# Fitting a nanobody to a DUF6690 domain

The surface this nanobody covers is a patch of β-strands and neighbouring loops on a DUF6690 domain-containing protein from Planctomycetota. All structures and binding outcomes here are computed, and none comes from an experiment.

Target sequence: MRRWPRVSTGMPHPQLQGYRVSLVSGTNLGDVAGSLTYFFNARQQVQRITLRGTTGDPGALASLLASRFHFVRRLTNDPGLVCYESVDSHNRTNGTLKIRTAHTIDASRPYTRFEVDLVIDRPEW

Starting nanobody: QVQLQESGGGLVQPGGSLRLSCAASGSIFDLDDGGWYRQPPGKQREWVATITFFGNTYYADSVKGRFAISRDNAKNTVYLQMNDLKPEDTAVYYCNADDFGESSWGQGTQVTVSS

Computed backbone of the complex, before any changes:
């Protein structure tokens, strides 16, 4: 990857600068296609990570977040929504992964059956 | 694209309070950052407050201690509680929200603080 396109948050406070990476599906149903963005604080440390996209099988993403970022599944009142969360040392939520079945199901596009939304926001990593 | 609708503006006496609401529609997932701006008569639009996805808040110096921003992600709604209102708070208040890097604006709601 050469240099990723630069992005910023749309608010003056906090004003974060970051880089957005386009992801494309390869040959695995677990691949995620969409956009992954890293935002950096003034000390050039990652403060916020966002990912929005589609996948044929969200299980690989969920397993990665559980093992590497200590995400834990939460029960929801919405049967169409699967939610995972992470918490900081004070038990405050600092990450969510939300997974929904895609609104329009296209059998010819098996890699887009699920929509995913990931937000990690850790002001002090 | 997300659509934003503000409500709660009106006429109020100095020292009074108002609560603005900004309801979002057209998004499958929760919004990212939410915020309020205002445009006083004859002046440039200015930032008022921000609330992040997980609830951290930031305020312009002119409103700190008087205004409180909050959000209810289950309703995709951002609120601005405005207390101890002053004539200089008179403005059209605009809701702004990010949805995965795409910024959307409401049409505005008038707040008038006058005797």
């Amino acid at each position: 990857m050469r240099r990723w396109p630069r992005v910023s948050t749309g608010m003056p406070h906090p004003q974060l600068q970051g880089y957005r990476v386009s992801l494309v599906s390869g040959t695995n149903l677990g691949d995620v296609a969409g956009s992954l963005t890293y935002f950096f604080n003034a000390r050039q440390q990652v403060q916020r990570i966002t990912l929005r996209g589609t996948t044929g099988d969200p299980g690989a993403l969920a397993s990665l977040l559980a093992s590497r970022f200590h995400f834990v599944r939460r029960l929801t009142n919405d049967p169409g929504l699967v939610c995972y969360e992470s918490v900081d040392s004070h038990n405050r939520t600092n990450g969510t992964l939300k997974i929904r079945t895609a609104h329009t199901i296209d059998a010819s596009r098996p890699y887009t059956r699920f929509e995913v939304d990931l937000v990690i926001d850790r002001p002090e990593w | 694209q997300v659509q934003l609708q503000e409500s709660g503006g009106g006429l109020v006496q100095p020292g009074g309070s108002l609560r603005l609401s900004c309801a979002a529609s057209g998004s499958i997932f929760d919004l990212d950052d939410g915020g309020w701006y205002r445009q006083p008569p004859g002046k440039q639009r200015e930032w008022v407050a921000t609330i992040t996805f997980f609830g951290n808040t930031y305020y312009a110096d002119s409103v700190k201690g008087r205004f409180a921003i909050s959000r209810d992600n289950a309703k995709n709604t951002v609120y601005l509680q405005m207390n101890d209102l002053k004539p200089e708070d008179t403005a059209v208040y605009y809701c702004n929200a990010d949805d995965f890097g795409e910024s959307s604006w409401g049409q505005g709601t008038q707040v008038t603080v006058s005797s």

Numbering is sequential along each chain, with no antibody scheme applied. The strands present charged side chains, including target R48, R52, K98 and D121, along with hydrophobic V119, while a loop contributes target M11, P12, H13 and P14. Each candidate is made from, and compared with, the best design so far, called the working design. Residues belong to the binder unless marked as the target's.

## 1. G35D + F53M + F54Y

G35 in CDR1 grazes target M11. In CDR2, F53 rests on target V119, and F54 lies across target T93 to T96, V119 and D121.

Predicted affinity falls sharply, and the starting design stays. No reliable pose emerges to show why, although aspartate could be awkward in a glycine's space near a hydrophobic methionine.

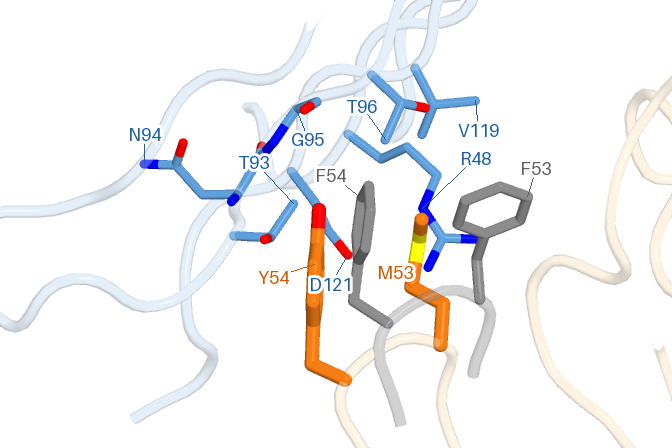
F54Y and F53M near target T93 to T96, V119 and D121, with old side chains in gray, new ones in orange and target residues in blue. These views use one predicted model apiece and draw its polar contacts as dashes; the discussion ignores those that don't recur across predictions.

## 2. F29Y + G35M + T52R + G101R

F29 in CDR1 packs against target K98 and E115 to D117, and T52 in CDR2 against target P14. G35 and CDR3's G101 lightly touch target M11 and R20, respectively.

Predicted binding is far weaker, with no dependable pose, and the swaps are dropped. Every replacement is larger, and the arginines approach an arginine-rich surface, so crowding and repulsion are both plausible.

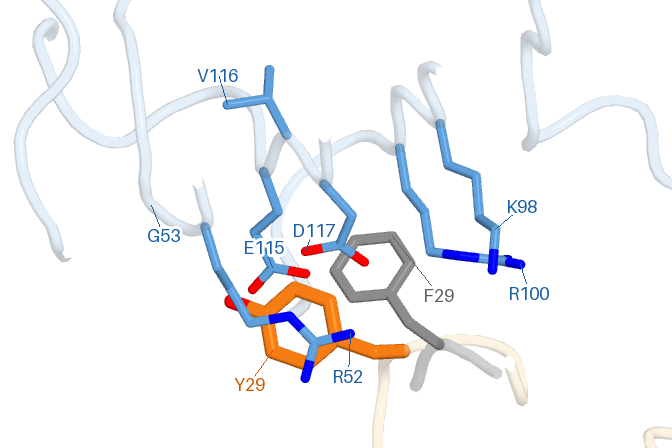
F29Y beside target K98 and E115 to D117.

## 3. F29K + F54H

F29 lies against target K98 and E115 to D117, while F54 covers target T93 to T96, V119 and D121.

Predicted affinity rises, making this the working design. K29 forms a salt bridge with target E115. H54 keeps most of the old packing and hydrogen-bonds to target T96 and D121, and framework Y37 now meets target P12. Both swaps give polar target groups a partner that phenylalanine cannot, so either may explain the gain.

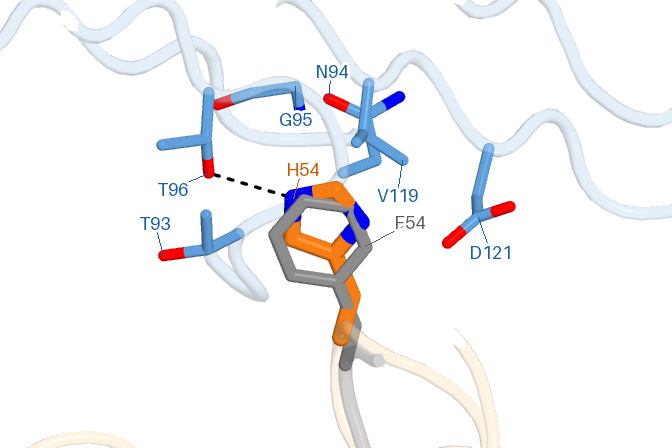
F54H against target T93 to T96, V119 and D121.

## 4. D30I + D33N

Both aspartates sit in CDR1. D30 pairs with target K98, and D33 pairs with target R48 while resting against target M11.

Predicted affinity drops steeply, leaving the working design unchanged. The complex has no trustworthy pose. Lost charge is a likely cause: asparagine resembles aspartate in shape, but neither it nor isoleucine can make a salt bridge.

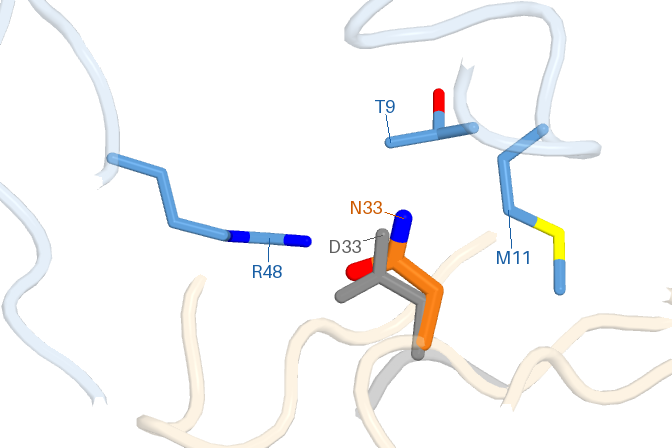
D33N near target T9, M11 and R48.

## 5. G35R + H54F + N96D + F100Y

G35 brushes target M11, and H54 hydrogen-bonds to target T96 and D121. In CDR3, N96 packs against target M11, while F100 lies on target T50 and R52 and bonds through its backbone to target R20.

Much weaker predicted binding rules this candidate out, and its pose is uncertain. Possible costs include removing the histidine's hydrogen bonds and placing charges near target M11.

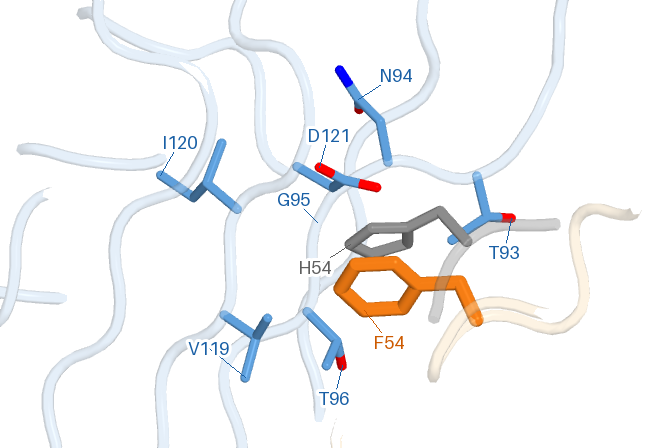
H54F beside target T93 to T96, V119 and D121.

## 6. T52R + N56Q

In the working design, T52 only skims target R48 and D121. N56, also in CDR2, has no consistent contact.

Predicted binding is weaker, so neither swap is kept. Binder R52 bridges to target D121 and packs against target P14 and Q47, but also approaches the like-charged target R48. Q56 just reaches target P123 and E124. The pose moves, and H54 loses its hydrogen bond to target T96 and some packing. The new salt bridge seems to cost more than it returns.

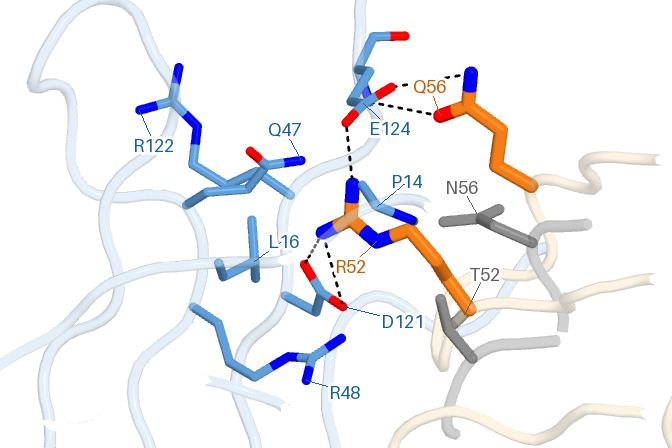
T52R and N56Q near target P14, Q47, R48, D121 and E124.

## 7. T52S + H54F

T52 sits at the edge of target R48 and D121, while H54 bonds to target T96 and D121.

The fall in predicted affinity is large, no pose is reliable, and the working design stands. Losing the histidine's hydrogen bonds may contribute. Yet the starting design docks with F54, so the effect presumably depends on T52S or the surrounding sequence too.

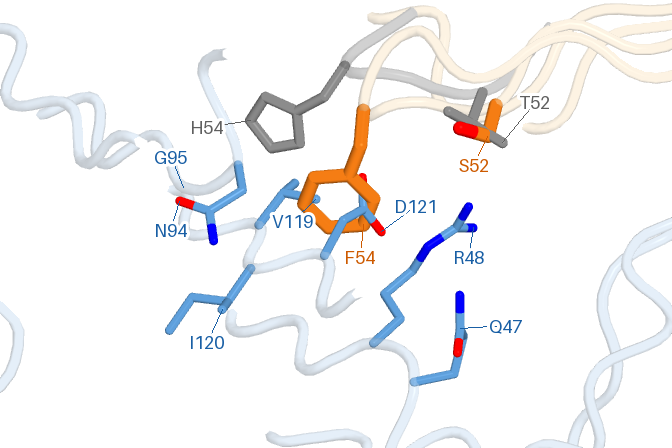
H54F and T52S near target R48, V119 and D121.

## 8. F53P + H54F

F53 now rests on target T96, which also hydrogen-bonds to the adjacent H54.

Predicted binding weakens greatly, and the pair is discarded without a credible pose. Proline restricts the backbone and could reshape CDR2, but H54F is also common to candidates 5 and 7, so proline cannot be singled out.

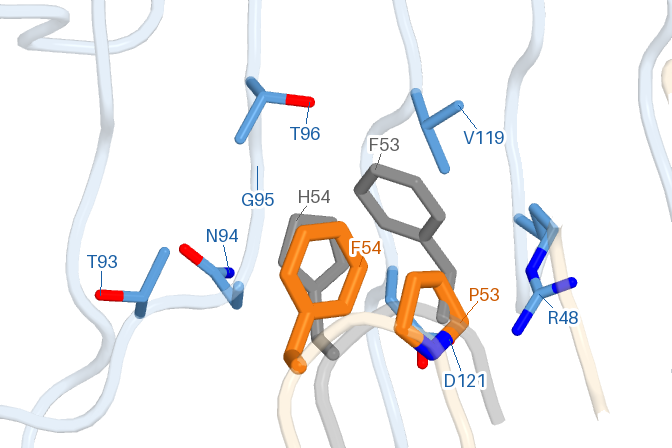
H54F and F53P near target R48, T96, V119 and D121.

## 9. K29A + D33L + F53T

K29 and D33 form salt bridges with target E115 and R48, respectively, and F53 packs against target T96.

Predicted affinity is far lower, and the working design remains. With no settled pose, the cause is open. Leucine might suit nearby target M11, but it cannot balance the charge of target R48.

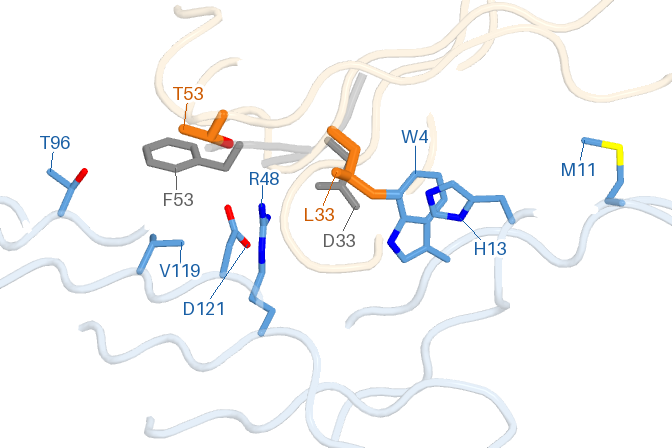
D33L and F53T near target M11, R48, T96 and V119.

## 10. D33Y + G34D + D99L + G101E

D33 pairs with target R48, and D99 in CDR3 with target R52. G34 and G101 make glancing contact with target M11 and S8, respectively.

Predicted binding is much weaker, no convincing pose appears, and nothing carries forward. The swaps remove two acids and add two elsewhere, which suggests that the placement of charge matters more than its total.

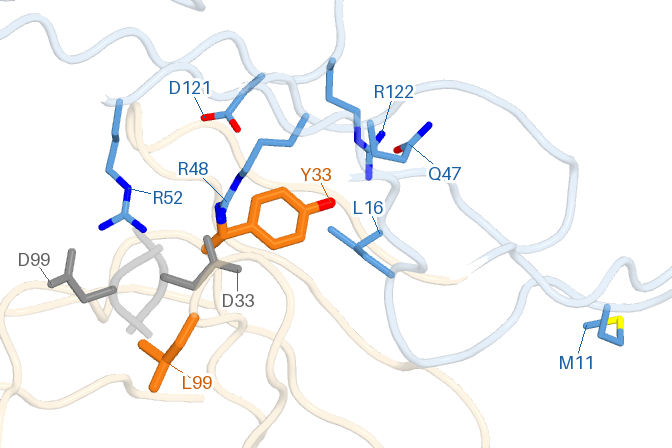
D33Y and D99L near target M11, R48 and R52.

## 11. D99S + F100L

These CDR3 neighbours both engage target R52, D99 by a salt bridge and F100 by packing. F100 also contacts target T50 and R20.

Predicted affinity plunges, so the working design is retained. The pose is unresolved. Serine cannot supply aspartate's charge, a plausible cause, although the leucine may contribute.

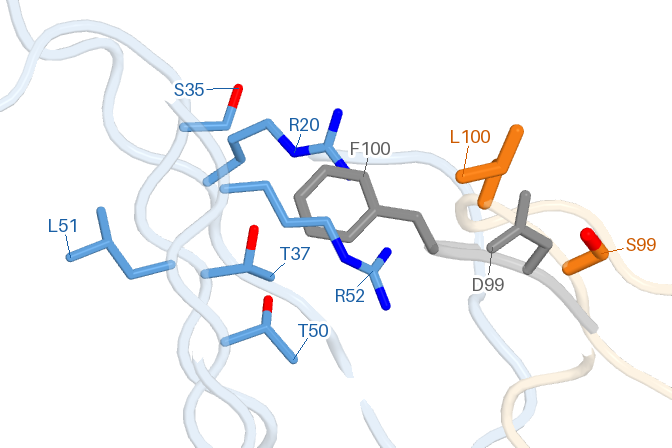
F100L and D99S near target R20, T50 and R52.

## 12. I28T + F100Q

I28 in CDR1 has no lasting contact. F100 covers target T50 and R52, with its backbone bonded to target R20.

Predicted binding is stronger, and both swaps enter the working design. T28 still has no steady partner, while Q100 keeps the backbone bond and the packing against target R52. As the pose adjusts, K29 gains a salt bridge with target D117 and D32 one with target R52, though some packing against target M11 to H13 is lost. The benefit may come from this repositioning, since the swapped residues add no contacts themselves.

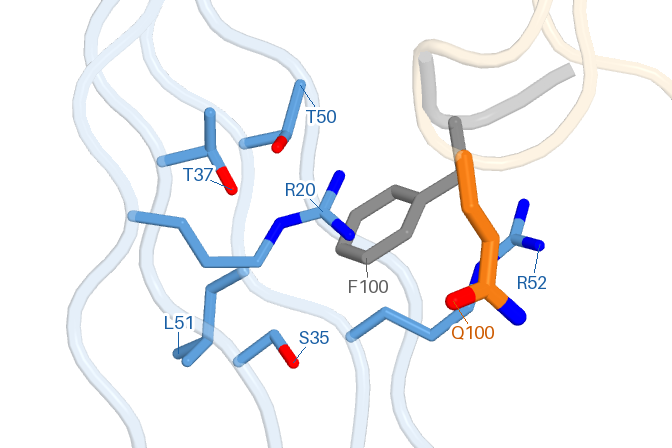
F100Q beside target R20, T50 and R52.

## 13. G34M + N56R + Y58F

G34 currently has no steady contact. In CDR2, N56 hydrogen-bonds to the backbone of target T93, and Y58 grazes target R92.

Predicted affinity climbs, and this becomes the working design. R56 bridges to target D88, bonds to the backbone of target P123 and packs against target R92, P123 and W125, despite sharing a charge with target R92. F58 settles on target H13, P14 and W125, while M34 brushes target M11. In the shifted pose, framework W47 regains target P12 and H13, and K29 loses target D117. Broader coverage of the loops probably helps, though no swap is tested alone.

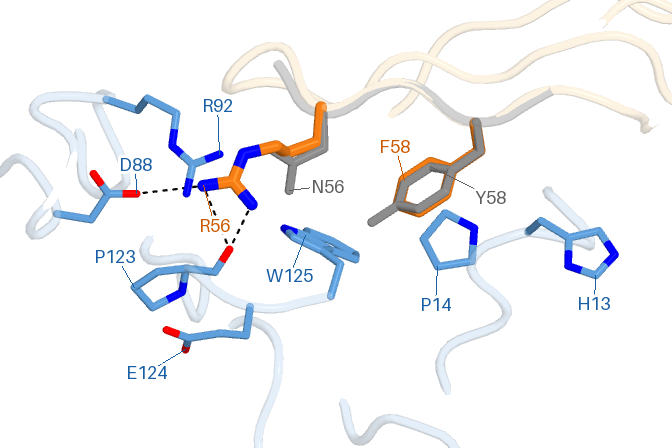
N56R and Y58F among target H13, P14, D88, R92, P123 and W125.

## 14. D33S + D99G

D33 and D99 still hold their salt bridges with target R48 and R52.

Predicted binding becomes far weaker, with no reliable pose, and both aspartates stay. Only these positions change, and neither gains bulk, so this is the clearest sign that at least one of the charge pairs matters.

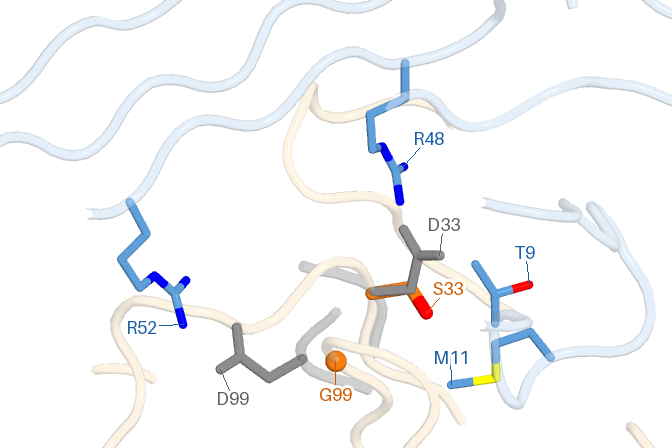
D33S and D99G near target M11, R48 and R52.

## 15. T50V + F53L

T50 in CDR2 packs against target M11 and hydrogen-bonds to the backbone of target H13. F53 lies on target T96 and V119.

Predicted affinity is essentially unchanged, so the working design stays. V50 keeps the packing but lacks the hydroxyl for the bond, L53 retains target V119, and Q100 picks up target T50. The lost contacts may be minor, or offset by the new one.

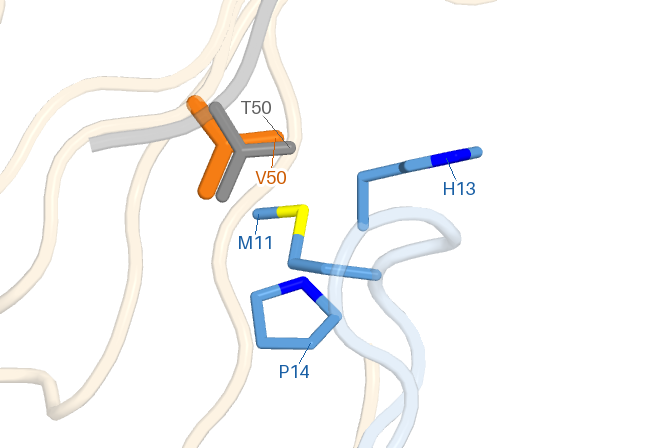
T50V beside target M11, H13 and P14.

## 16. D32Q + F53P + G55D + G101S

D32 in CDR1 now only skims target R48 and R52, and F53 rests on target T96 and V119. G55 in CDR2 has no stable contact, and G101 grazes target S8 and T9.

Predicted binding strengthens, and all four swaps are kept. S101 hydrogen-bonds to target R20, P53 lightly touches target R48, and Q32 and D55 lack steady partners. The pose shifts, costing R56 its bridge to target D88, while L31 packs against target T96 and D117 and bonds through its backbone to target R52. The smaller residue at 53 may make room for L31. Unlike in candidate 8, proline here accompanies H54, so its effect plausibly depends on context.

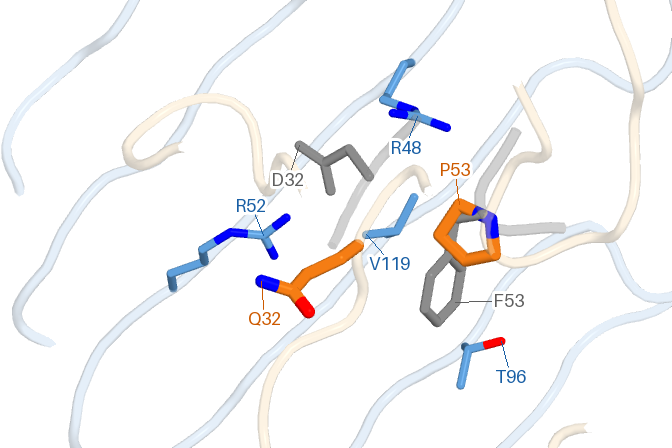
F53P and D32Q near target R48, R52, T96 and V119.

## The resulting design

Candidate 16 is the best overall, with a confidently modelled interface and far stronger predicted binding than the start. It carries I28T + F29K + D32Q + G34M + F53P + F54H + G55D + N56R + Y58F + F100Q + G101S.

Final sequence: QVQLQESGGGLVQPGGSLRLSCAASGSTKDLQDMGWYRQPPGKQREWVATITPHDRTFYADSVKGRFAISRDNAKNTVYLQMNDLKPEDTAVYYCNADDQSESSWGQGTQVTVSS

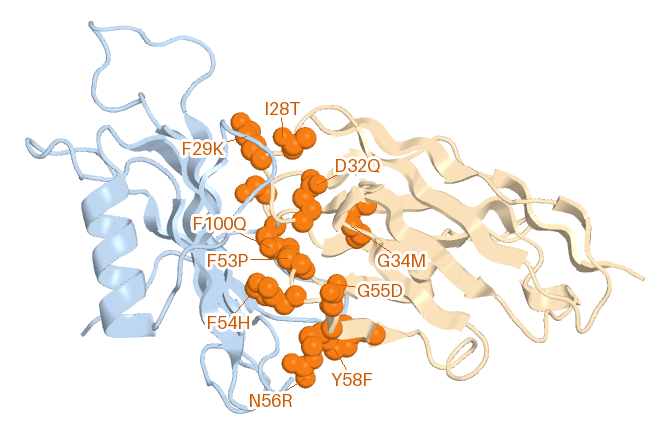
The final complex, with the target in pale blue, the binder in pale orange and side chains that differ from the start as orange spheres.

## What this target wants

The predictions favor acids at 33 and 99, facing target R48 and R52, and a histidine at 54 that both packs and hydrogen-bonds to target T96 and D121. Every candidate that removes one of these has much weaker predicted binding, though always alongside other swaps.

Around them, the modelled interface uses hydrophobic L31 on target T96, K98 and D117 to V119, aromatic W47 and F58 on target H13, P14 and W125, and the long R56 reaching target P123 and W125. Neutral polar residues suit CDR3, where Q100 hydrogen-bonds to target R48 and S101 to target R20. Positions 50 and 53 appear more tolerant.

The predictions argue against neutralizing D33 or D99, returning to phenylalanine at 54, or putting arginine at 52, close to target R48. More tentatively, they favor leaving G35 small, since every replacement there belongs to a candidate with far lower predicted affinity.